Q: The target is a MarR family transcriptional regulator from Dyadobacter.

Target sequence: MKKDSILTVFFSAIEKDQRLGISHIGLCVTLICLWEKQGFKGPVDAFGKEIMRLSRIASTATYQKLLRQLVQYGYIRYLPSYYKGKASKIFLYLKPSEERGD

Starting nanobody, numbered sequentially along the chain: QVQLQESGGGLVQAGGSLRLSCAASGQISSISDTGWFRQAPGKEREFVALIFKSGGITYYADSVQGRFTISRDNAETTVYLQMNSLKPEDTAVYYCAAVDKRKRGDLNMFDYWGQGTQVTVSS

Computed backbone of the complex, before any changes:
């Protein structure tokens, strides 16, 4: 109870943002799960095809639209890979509040 | 426009420490997140650290986790990279990079880059 789970922090951050639909939330939860598998170390480092499979996003066009919206809305930052065989990096913006920077 | 200038690089023995600074000038109110990257000769530029504008949220590459610390001064005009327990494999040119918050929907994360500062770690 004294330490909020990462999911609690996430849902608090999006609580009043009506721009987010189920697809955005599903993608974000997928990213949080992948990040947890990395021990919460570094940004999410996974191929787009794997992220799409886990989040049940069927088309690349939809996936990229959702990513752009999440970047635009301030929930993630995206570092594209310009090198073959290297995954893109996705940085989660879980605490955008300036009140406490713990 | 925004200009980024790195400083604090140099030659240090393995196990030593250096503190890099990234000073921003120009239209700095448009800058949000700031990061550090590095590139060794003949290698791809790699991510080192990122600090978000707010919330104190930081990310590190696995190879530097626990040894490097990114921070921002109270005036939010300078971002630092404290590098401890340096190893020869940390030898590289280190670049500061920043995000322009006005570039909505852009999947190219970093809009501004510094010229780089050399860090050399001797064994």

A: The structures and binding changes that follow are computed predictions, not experimental observations.

Q: The first round is F110V in the binder's CDR3, where the phenylalanine rests against target L79. If this variant were built, would it beat the starting sequence at binding?

A: Most likely, yes, and by a large predicted margin. V110 only grazes L79, while binder N108 gains a contact with target P80. Binder F52 loses its contact with target F91, and binder Y59 its packing against target L92. The smaller side chain may let the loop settle better, though the contacts don't clearly explain so large a gain. F110V is carried forward into the parent sequence.

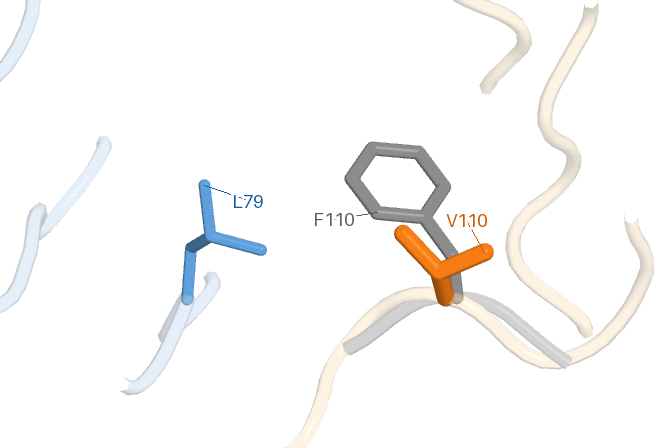
F110V beside target L79, with the old side chain in gray, the new one in orange and the target in blue. These views use one predicted model apiece and draw its polar contacts as dashes; some don't hold up in repeat predictions, and the text doesn't count them.

Q: Binder I57, in CDR2, lies against target Y93 and K95. Does I57L raise, lower or preserve binding?

A: It is predicted to preserve it, and the parent sequence stays as it is. Leucine keeps the Y93 contact but drops K95, which suggests that a similar hydrophobic side chain serves about equally well here.

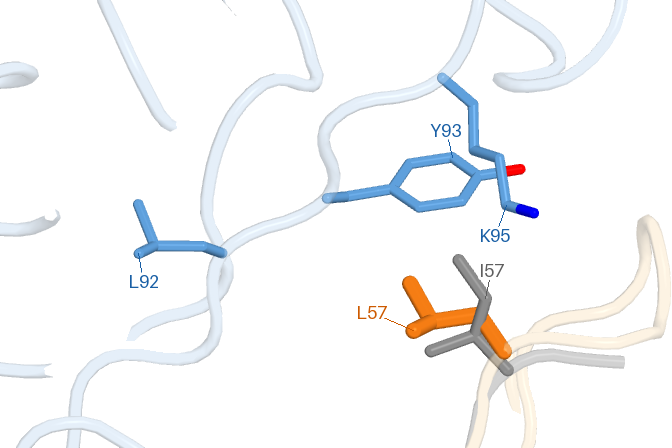
I57L with target L92, Y93 and K95.

Q: Binder S54, also in CDR2, hydrogen-bonds to target Y93 and to the target backbone at E99 and R100. Is S54T worth pursuing?

A: Not for binding, which is expected to be about unchanged. Threonine keeps only a backbone hydrogen bond to Y93, so the serine's other bonds probably contribute little.

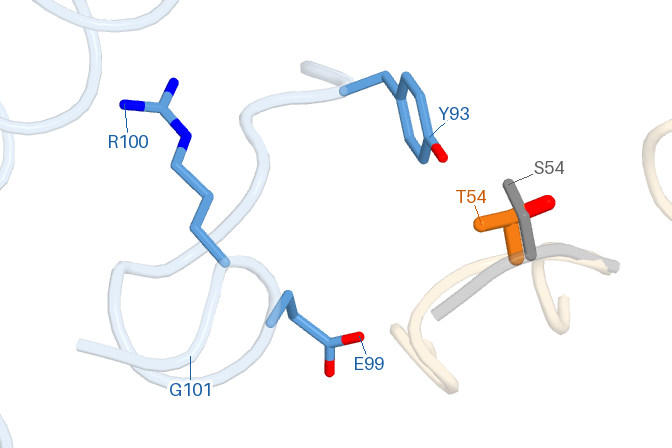
S54T with target Y93, E99, R100 and G101.

Q: In CDR3, binder N108 touches target P80. Would N108W bind better than the parent sequence?

A: Probably not; it is predicted to fall far short. No reliable bound arrangement emerges, so its contacts are unknown. The bulky indole may not fit where the small asparagine sits.

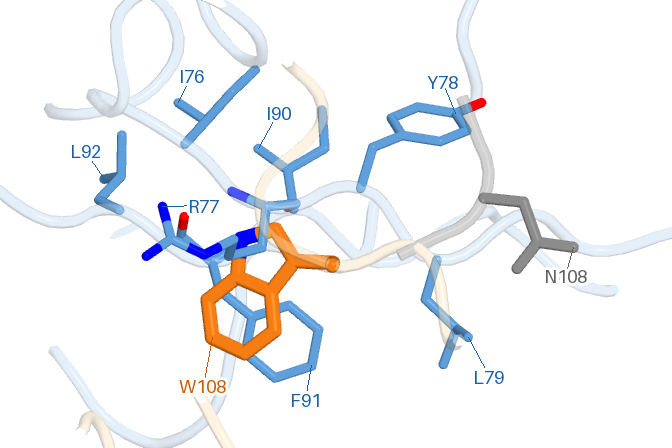
N108W laid onto the parent's pose, with target I76 to L79 and I90 to L92.

Q: Back at binder S54, with its hydrogen bonds to target Y93, E99 and R100, what does S54V do to binding?

A: It lowers predicted binding sharply, leaving the nanobody's placement uncertain. Valine is nearly the shape of the tolerated threonine, with a methyl in place of the hydroxyl. That points to a need for some polarity at this position.

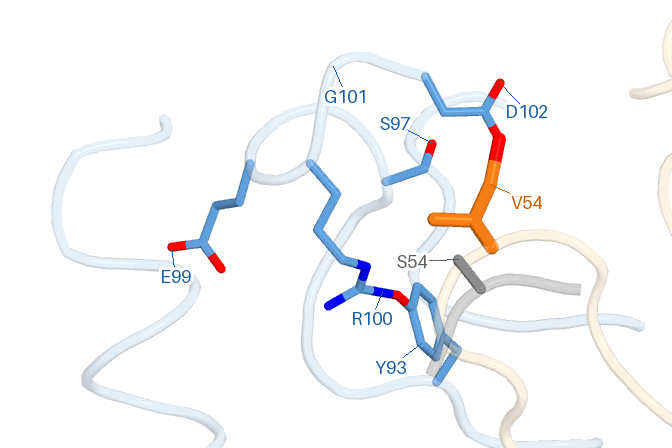
S54V with target Y93, S97 and E99 to D102.

Q: Binder L50, in CDR2, sits against target F91. Is L50Y worth pursuing?

A: No, it is predicted to bind far worse, with no dependable model of the complex. An aromatic ring might seem a natural partner for F91, but binder F47, Y59 and M109 already surround that residue. There may be no room for a larger side chain with a polar tip.

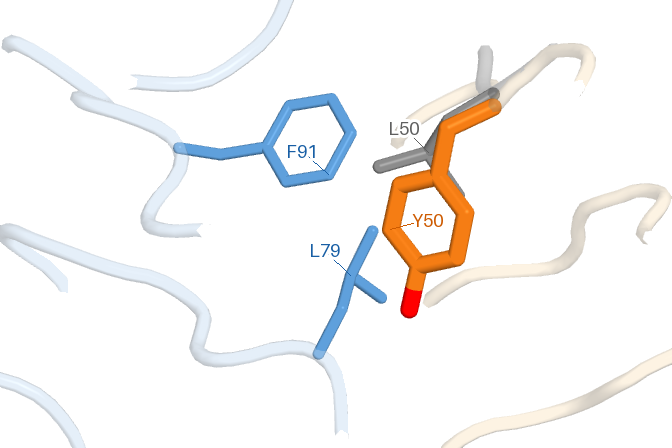
L50Y with target L79 and F91.

Q: Binder R104, in CDR3, touches target V71 and Q72 and forms a salt bridge with target D102, but lies near the like charge of target R77. Would R104Q outdo the parent sequence?

A: Probably not; its computed binding is weaker. Glutamine only brushes Q72, although binder S32 gains a hydrogen bond to R77. Losing the arginine's packing and salt bridge seems to cost more than relieving the repulsion returns.

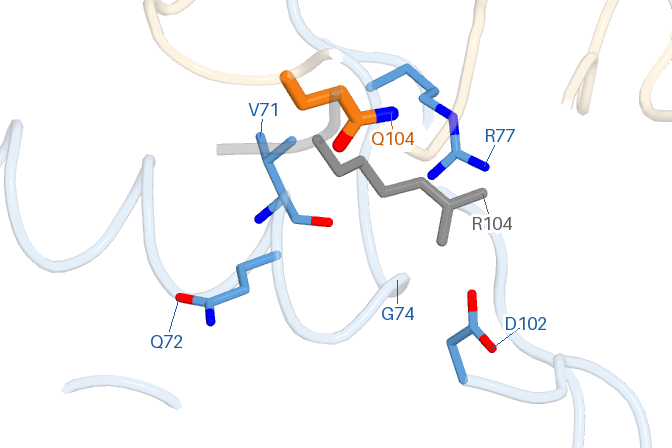
R104Q with target V71, Q72, G74, R77 and D102.

Q: In the same loop, binder K101 hydrogen-bonds to the backbone of target G101. Does K101R strengthen binding, weaken it or leave it alone?

A: It weakens it in the prediction. Arginine finds no lasting partner on the target, and binder L107 loses its contact with target Q64. Since the charge is unchanged, the broader guanidinium group may simply suit this spot less well than lysine's amine.

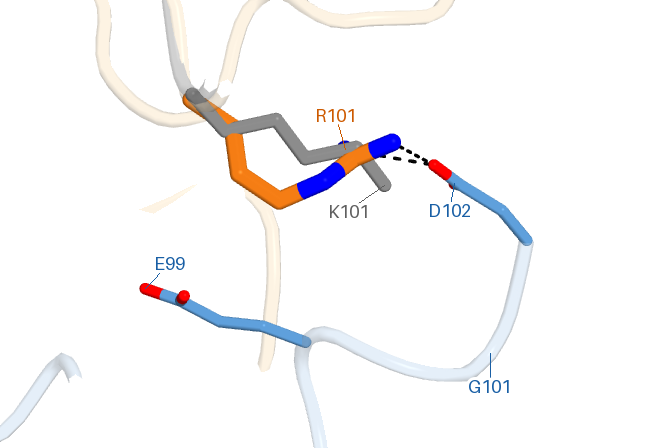
K101R with target E99, G101 and D102.

Q: Binder Y59, in CDR2, nestles against target W35, G42, P43 and F91 and hydrogen-bonds to the backbone of target L92. Is Y59G a mutation to pursue?

A: No, modelled binding is far worse, and the nanobody has no well-defined position on the target. Glycine removes both the ring and the hydroxyl, presumably emptying an anchoring site, and it may also loosen the backbone.

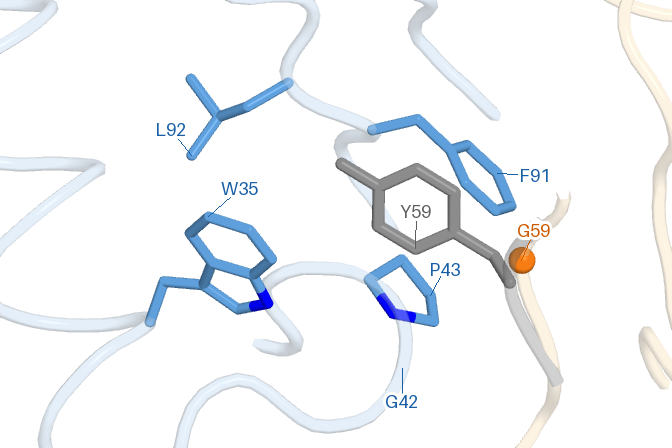
Y59G with target W35, G42, P43, F91 and L92.

Q: Suppose Y59R were built, replacing that same tyrosine between target W35, P43 and F91. Would it beat the parent sequence?

A: Probably not; it is expected to bind much more weakly, again without a trustworthy pose. Together with the glycine result, this suggests that size alone is insufficient, and that this largely nonpolar patch prefers an uncharged aromatic ring.

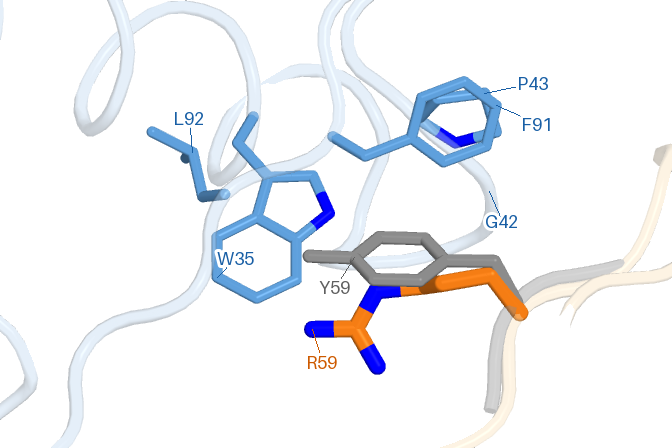
Y59R laid onto the parent's pose, with target W35, G42, P43, F91 and L92.

Q: Binder F52, in CDR2, leans on target R77 and Y93. Does F52Y raise, lower or preserve binding?

A: It lowers it greatly in the prediction, and the binding geometry becomes uncertain. The only addition is a hydroxyl, which may clash or become buried without a hydrogen-bonding partner.

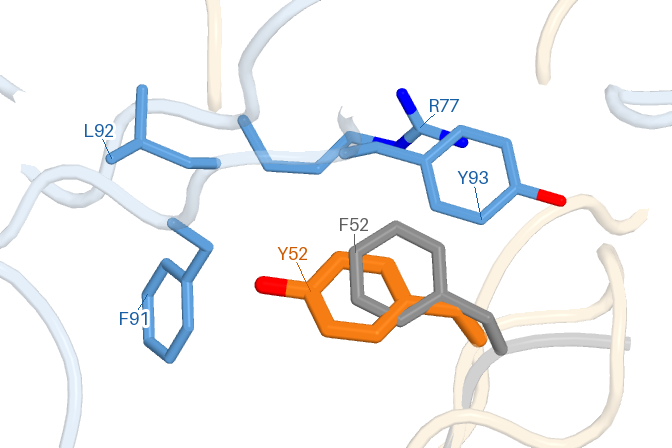
F52Y laid onto the parent's pose, with target R77, F91, L92 and Y93.

Q: This round returns to binder N108 and its contact with target P80. Is N108R worth taking forward?

A: No, it is predicted to bind worse. Arginine only skims target Y78 and P80, though binder Y59 regains its packing against target L92. The loss is milder than with tryptophan, but both suggest that a compact residue fits this part of CDR3 better.

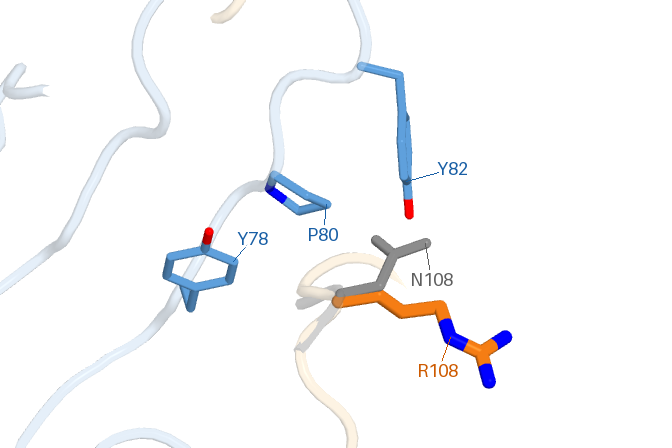
N108R with target Y78, P80 and Y82.

Q: In CDR1, binder D33 forms a salt bridge with target R77. Would a D33W variant bind more tightly than the parent sequence?

A: Probably not; it falls far behind in the prediction, with no convincing docked arrangement. Tryptophan removes the negative charge and adds considerable bulk, and this mutation alone cannot separate those effects.

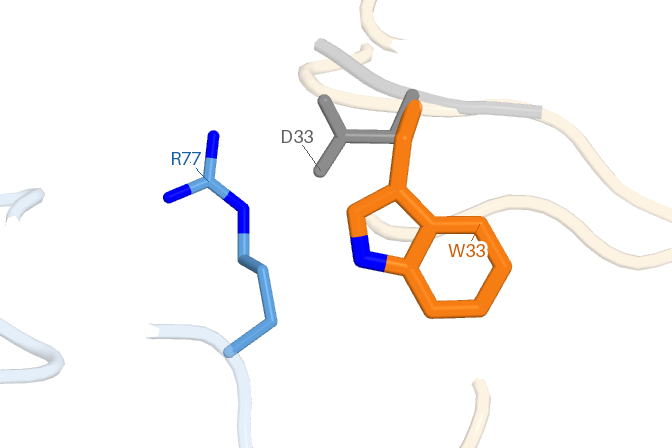
D33W laid onto the parent's pose, with target R77.

Q: D33N replaces that same partner of target R77 with a neutral residue of similar size. Which way does binding go, if it moves at all?

A: Predicted binding drops steeply, and here too the complex cannot be placed with confidence. Asparagine can hydrogen-bond but cannot form a salt bridge, so the lost charge is the likely problem common to both mutations.

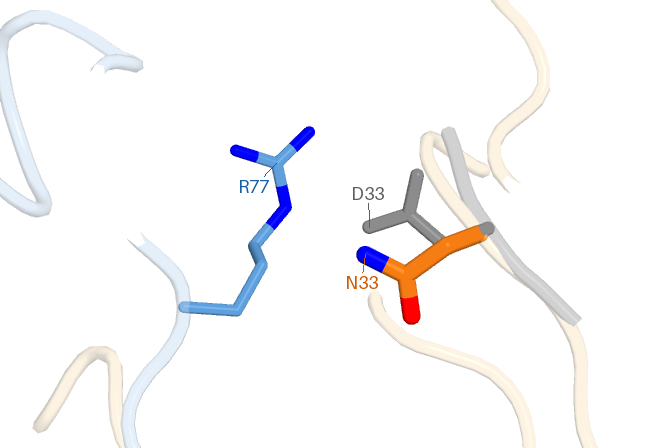
D33N laid onto the parent's pose, with target R77.

Q: Binder M109, in CDR3, contacts target R77, Y78, L79 and F91, and its backbone hydrogen-bonds to that of Y78. Is M109D worth pursuing?

A: No, it is expected to bind far worse, and no credible pose emerges. Although R77 offers an opposite charge nearby, aspartate probably cannot replace methionine's long nonpolar chain, and burying a carboxylate beside L79 and F91 would be costly.

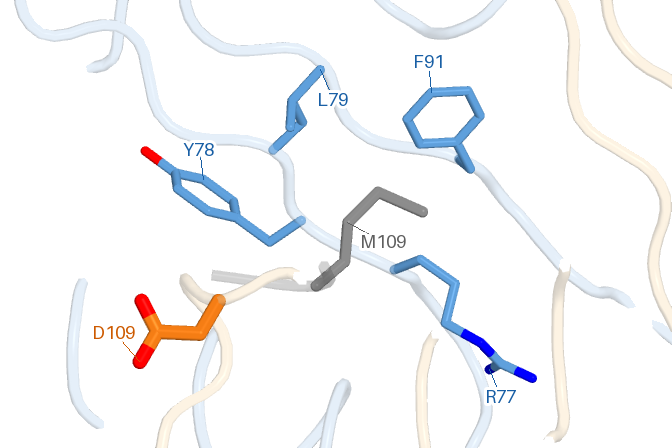
M109D laid onto the parent's pose, with target R77, Y78, L79 and F91.

Q: The parent sequence still has S54, hydrogen-bonded to target Y93, E99 and R100. If S54R were built, would it be the stronger binder?

A: Most likely, yes. Predicted binding improves, and S54R joins the parent sequence. Arginine makes only glancing contact with Y93, while binder Y59 regains its packing against target L92 and binder L107 loses target Q64. These contacts don't readily explain the gain. With threonine tolerated and valine strongly disfavored, the position seems to suit side chains that interact well with water or polar neighbors.

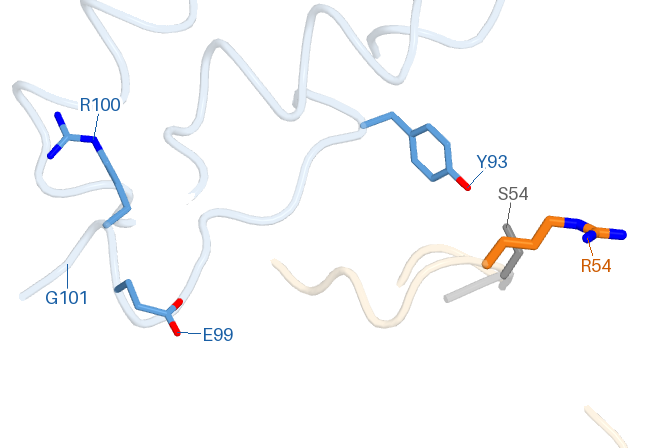
S54R with target Y93, E99, R100 and G101.

Q: Which design is the best overall?

A: The one carrying F110V and S54R. It is predicted to bind far better than the starting nanobody, and its interface is modelled with confidence.

Final sequence: QVQLQESGGGLVQAGGSLRLSCAASGQISSISDTGWFRQAPGKEREFVALIFKRGGITYYADSVQGRFTISRDNAETTVYLQMNSLKPEDTAVYYCAAVDKRKRGDLNMVDYWGQGTQVTVSS

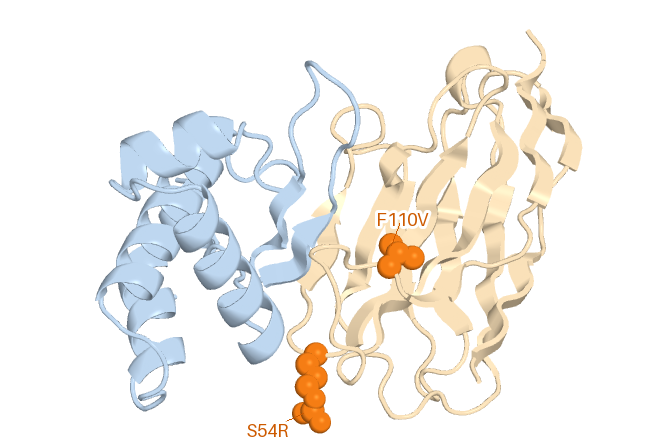
The whole final complex, with the target in pale blue, the binder in pale orange and the side chains of binder V110 and R54 as orange spheres.

Q: What does this target want from a binder?

A: The predictions favor a close hydrophobic fit over the target strands bearing L79 and F91. Binder L50 and M109 supply nonpolar chains there, helped by framework F37 and F47, and M109 also pairs with the backbone of target Y78. Binder position 52 favors phenylalanine over tyrosine, while 59 favors a tyrosine that both fills the patch by target W35 and P43 and bonds to the backbone of target L92. Binder L107 extends the packing onto the target helix at L67 and R68, and binder position 57 accepts isoleucine or leucine.

Among the binder's charged residues, the predictions strongly favor an acidic D33 facing target R77. They also prefer arginine to glutamine at 104 and lysine to arginine at 101. Binder E44 pairs with target K86, though no mutation tests its contribution.

Elsewhere on the binder, they favor valine over phenylalanine at 110, a compact residue at 108 and a polar one at 54, with arginine the best of those tried. The changes to avoid are added bulk at 50, 52 or 108, a purely hydrophobic residue at 54, loss of the charge at 33 or the ring at 59, and an acid at 109.